Mutations in a minibinder directed at a phage tail assembly chaperone

The site posed the problem of covering nonpolar helical side chains while accommodating the charges and exposed backbone around them. It belonged to the phage XkdN-like tail assembly chaperone protein (TAC) from Thermoactinomycetaceae. All structures and binding effects described here were inferred by computation, not observed.

Target sequence: MASKLRDKIASIKDIKEEKLHVPEWDVELLIKALTGAERNKILTAAVTKDGKADMDKMYPNLIIAACYDPETGERVFEPTDREMLLNKSSSAIERIAQKVIQLSGMDGLADKEKNS

Starting binder, 87 residues: DEETEEKIRELLKEIARLLKESMEKVDKAKDRKTKKQIGKELMSKAQPIMEEVKELLKEVDNEELKQQFDDLRFIVRLFYFYAMRNQ

The binder, which served as the initial running best, met the target mainly through its helices 1 and 3. All mutations were in the binder.

Round 1. Applied to the running best, D to Y at position 27, D to E at 71 and R to L at 77 were predicted to disfavor binding strongly. D27 in helix 1 had hydrogen-bonded to target N40; in helix 3, D71 had rested against target M55 and R77 had grazed target M106. The variant could not be placed reliably, leaving the cause unresolved.

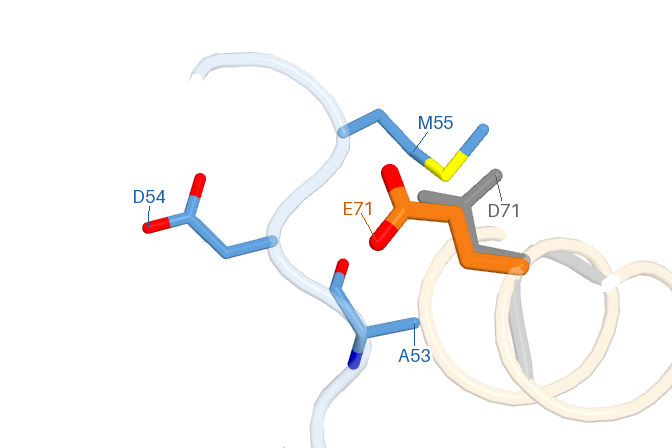
D to E at position 71, overlaid on the earlier pose, with the old side chain gray, the new orange, and target A53, D54 and M55 blue. These views use one predicted model apiece and draw its polar contacts as dashes; only those that persist from model to model count as bonds in the text.

Round 2. Binding was modelled for N to D at position 86, which neither helped nor hurt appreciably. Neither side chain made a lasting target contact from this loop position, which may explain why the charge was tolerated. The starting design was retained.

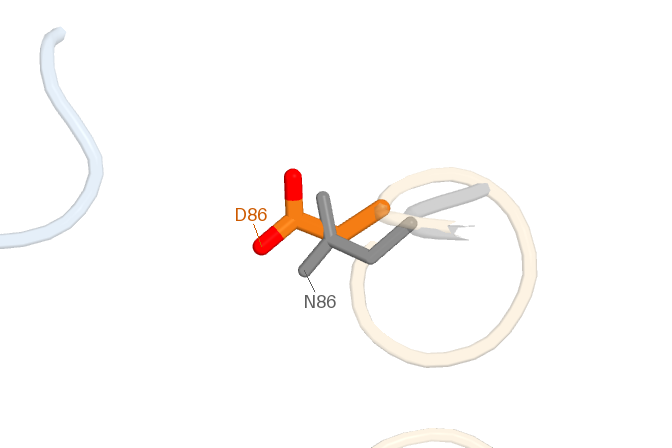
N to D at position 86, with no target residue close enough to draw.

Round 3. In the model, K to Y at position 13 with R to F at 85 left the binder far worse at binding. K13 had lain against target D50, and R85 had hydrogen-bonded to the backbone of target S104. No dependable pose emerged, although removing two positive charges may have contributed.

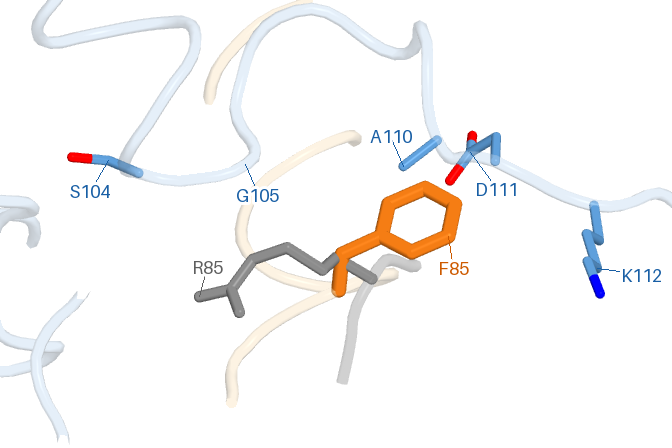
R to F at position 85, overlaid on the earlier pose near target S104, G105 and D111.

Round 4. With M to L at position 23, binding was expected to be far better. This helix 1 position kept its contacts with target L43 and T44 and added N40, while binder R85 lost its packing against target G105. Branched, less flexible leucine plausibly fitted the target helix more snugly. This variant became the running best.

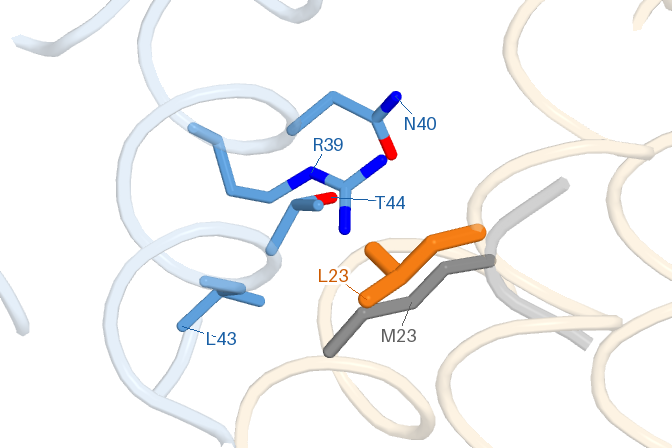
M to L at position 23, beside target N40, L43 and T44.

Round 5. As a variant of the running best, L to E at position 12 with K to R at 13 was a much weaker predicted binder. L12 had brushed target G51 and K13 had met target D50, but neither replacement held a contact. Helix 1 may have loosened, since its L23 also lost target N40.

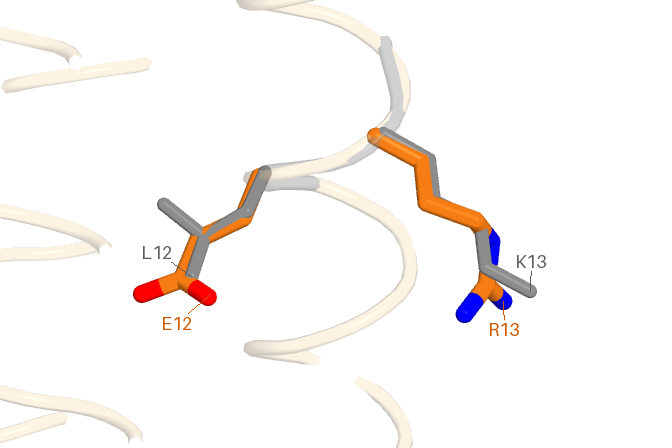
L to E at position 12 and K to R at 13, with the old binder overlaid on the new pose.

Round 6. Applied to the running best, Q to L at position 68 strongly disfavored computed binding. Q68 in helix 3 had leaned against target K52, and the variant had no reliable pose. A polar amide probably suited this charged loop better than a hydrocarbon.

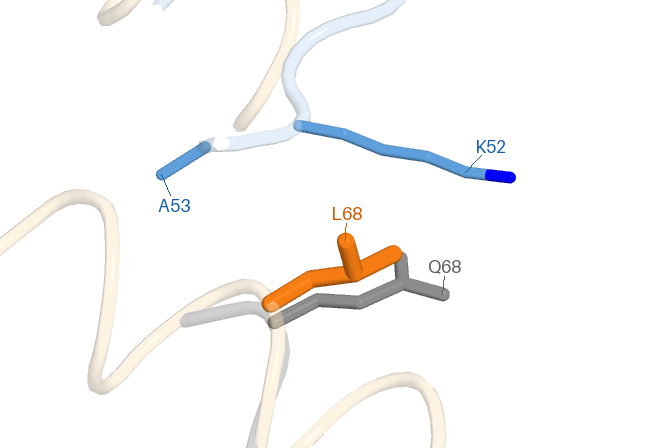
Q to L at position 68, overlaid on the earlier pose near target K52 and A53.

Round 7. Binding was modelled for L to F at position 72, which hurt it greatly. Leucine had skimmed target V47, G51 and A53, whereas the ring pressed against K52 and A53. Binder K20 lost its hydrogen bond to the target V47 backbone, suggesting that the added bulk displaced this loop.

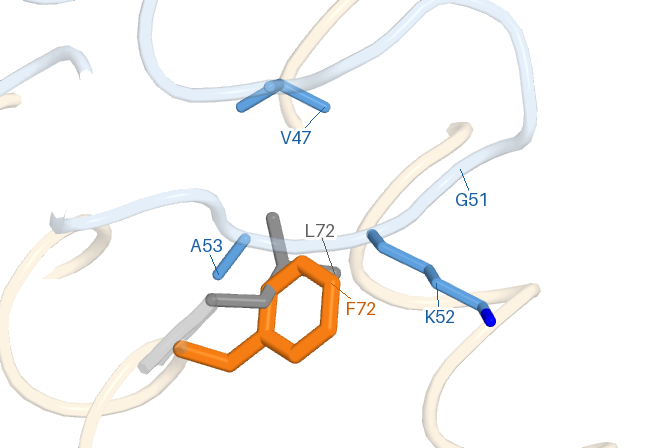
L to F at position 72, beside target V47, G51, K52 and A53.

Round 8. In the model, A to H at position 16, V to A at 26 and L to I at 78 left the binder far worse at binding. H16 lay more firmly against the target loop at V47, G51 and K52, and A26 stayed peripheral. I78 kept target M106 but traded M58 and I101 for L43. Either loop crowding or altered branching could have been responsible.

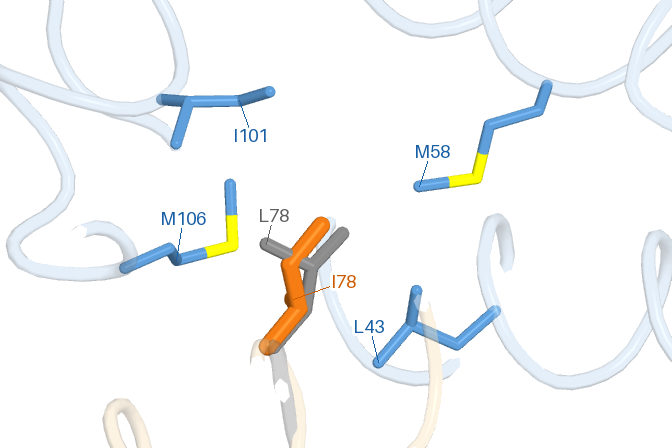
L to I at position 78, among target L43, M58, I101 and M106.

Round 9. With N to A at position 86, binding was expected to be poorer. A glancing contact with target D111 disappeared, while binder Y82 and R85 gained packing. The contacts did not readily explain the decline.

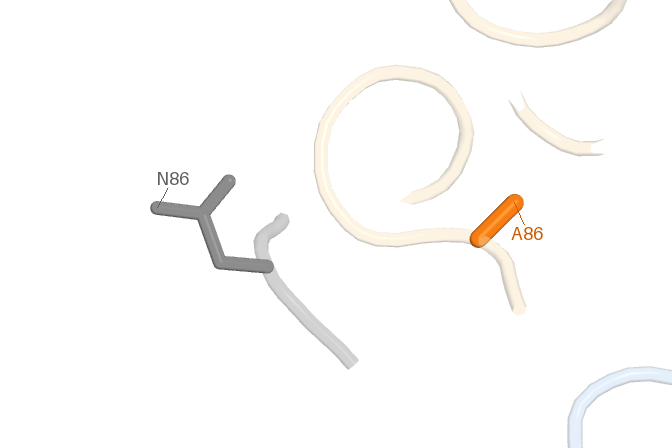
N to A at position 86, with the old binder overlaid on the new pose.

Round 10. The variant carrying Y to E at position 82 was a much weaker predicted binder than the running best. Y82, late in helix 3, had hydrogen-bonded to the target G36 backbone and covered target R39, S104 and M106. Glutamate gave no dependable pose, presumably lacking the ring's reach and surface.

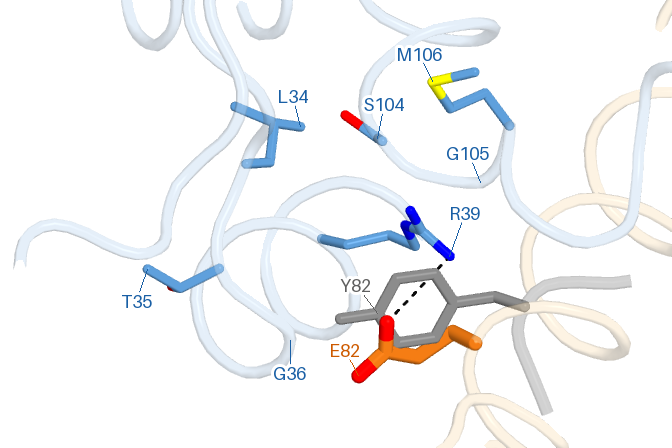
Y to E at position 82, near target G36, R39, S104 and M106.

Round 11. Applied together, K to M at position 20, L to A at 72 and L to I at 78 were predicted to disfavor binding strongly. No pose was reliable. Methionine could not reproduce the K20 side chain's hydrogen bonds to the target backbone at T44 and V47, but the other mutations altered nonpolar contact sites, so the effects were inseparable.

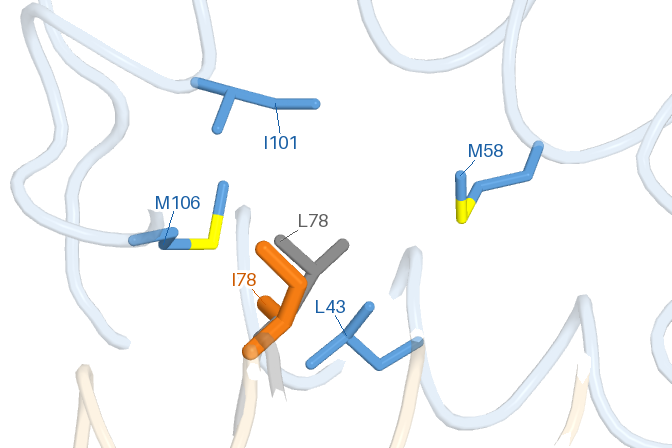
L to I at position 78, overlaid on the earlier pose among target L43, M58, I101 and M106.

Round 12. Binding was modelled for L to A at position 72 alone, which hurt it severely. Although leucine's target contacts had been light, the variant could not be placed with confidence. Together with round 7, this suggested a need for intermediate size, perhaps partly to support the binder's own fold.

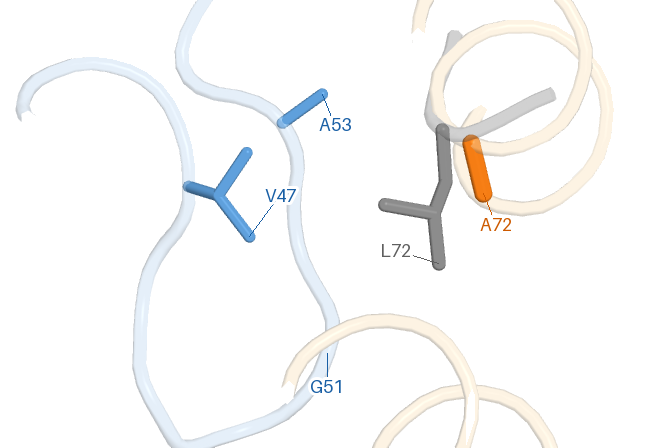
L to A at position 72, overlaid on the earlier pose near target V47, G51 and A53.

Round 13. In the model, F to L at position 81 with R to H at 85 left the binder far worse at binding. L81 kept target M106 but exchanged D107 and G108 for L109, while position 85 remained marginal. Binder Y82 lost target M106, so the pair may have unsettled the fit along this loop.

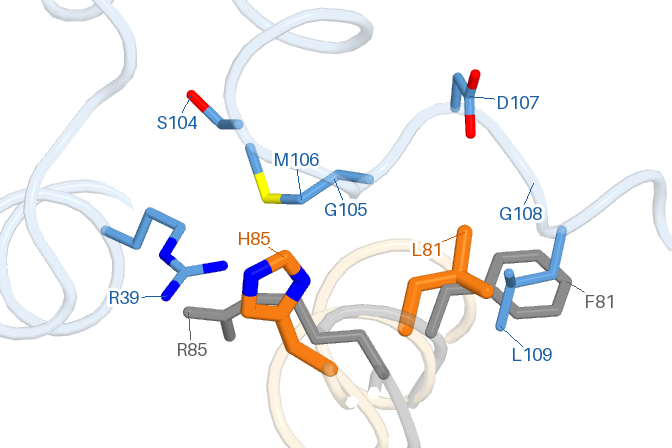
F to L at position 81 and R to H at 85, beside target S104 through L109.

Round 14. With A to L at position 16, V to A at 26 and R to K at 85, binding was expected to be far poorer. All three original residues had touched the target only lightly, and no trustworthy pose remained. Leucine may have crowded the loop around target V47, but its effect was not isolated.

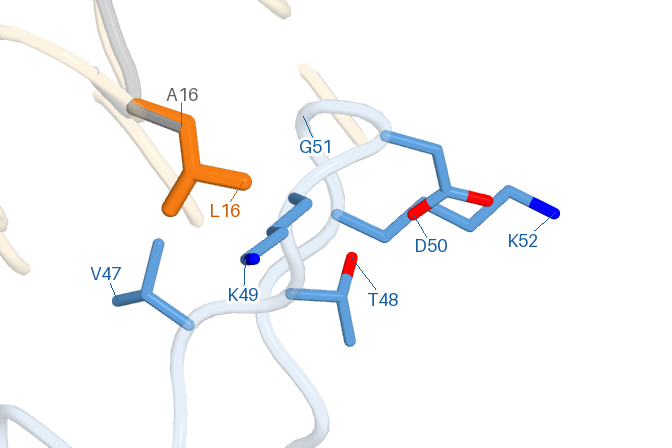
A to L at position 16, overlaid on the earlier pose near target V47 through K52.

Round 15. The variant combining F to I at position 79 and F to N at 81 was a stronger predicted binder. I79 still only grazed target L43. N81 preserved the ring's contacts with target M106, D107 and G108 and added a hydrogen bond to the M106 backbone, while binder Y82 gained one to target R39. These bonds may have driven the gain, and both mutations entered the running best.

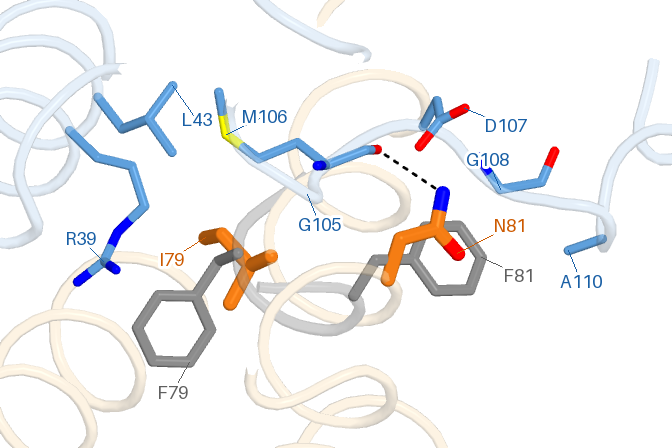
F to I at position 79 and F to N at 81, near target R39, L43, M106 and D107.

Round 16. Applied to the running best, N to K at position 81 strongly disfavored computed binding. Lysine still touched target M106 but lost the backbone hydrogen bond and the contacts with D107 and G108. The short amide apparently matched this loop better than a long, charged chain.

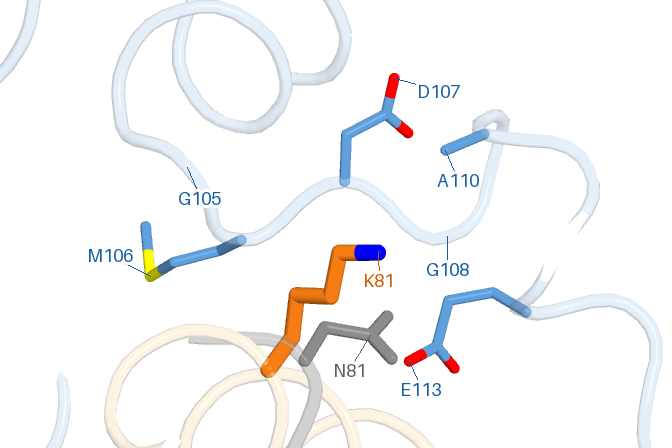
N to K at position 81, beside target M106, D107 and G108.

Round 17. Binding was modelled for K to L at position 20, R to Y at 77 and I to H at 79, which together helped it. L20 packed against target T44 and V47 without lysine's hydrogen bonds. Y77 reached target A110 and K112, where arginine had held no contact, and H79 hydrogen-bonded to target R39. The new interactions presumably outweighed those lost, and all three mutations were kept.

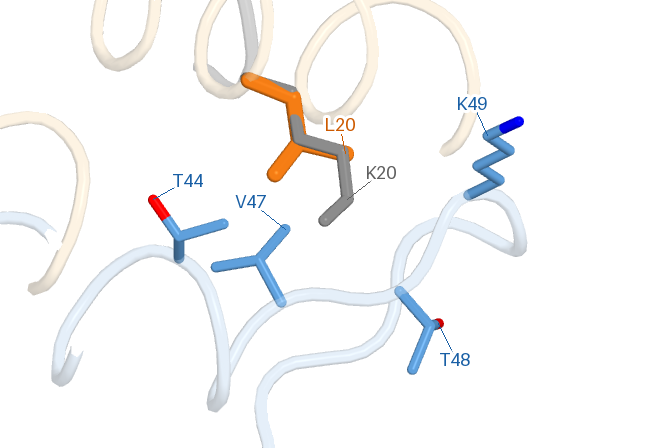
K to L at position 20, beside target T44, V47 and T48.

The round 17 design was the best overall, with a confidently modelled interface and far better predicted binding than the start.

Final sequence: DEETEEKIRELLKEIARLLLESLEKVDKAKDRKTKKQIGKELMSKAQPIMEEVKELLKEVDNEELKQQFDDLRFIVYLHYNYAMRNQ

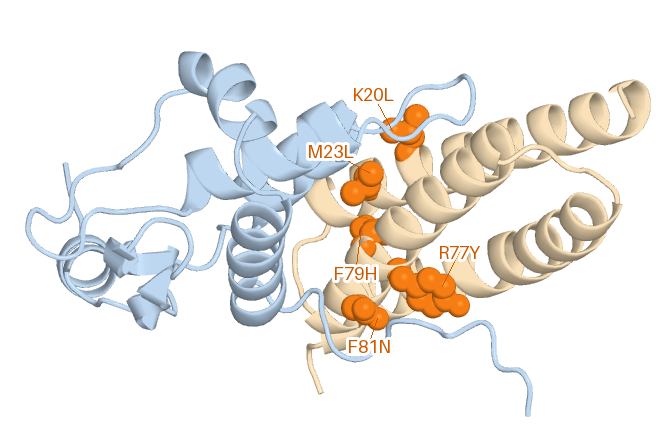
The final complex, with the target pale blue, the binder pale orange and side chains differing from the start as orange spheres.

The predictions favored a nonpolar center, with binder L19, L20 and L23 against target L43, T44 and V47, and binder F74, I75 and L78 covering the patch around target M58 and I101. Leucine at 23 was the only individually isolated gain. At the edges, they favored hydrogen-bonding side chains: binder Q68 by target G51, H79 by target R39, N81 by target M106, and R85 in a salt bridge with target D107. Tyrosine suited position 82, and the gains involving L20, Y77, H79 and N81 came only in combinations. The predictions argued against alanine or phenylalanine at 72, leucine at 68, lysine at 81, glutamate at 82 and alanine at 86. Less certainly, because other mutations accompanied them, they disfavored enlarging binder A16 or replacing binder K13, L78 or R85.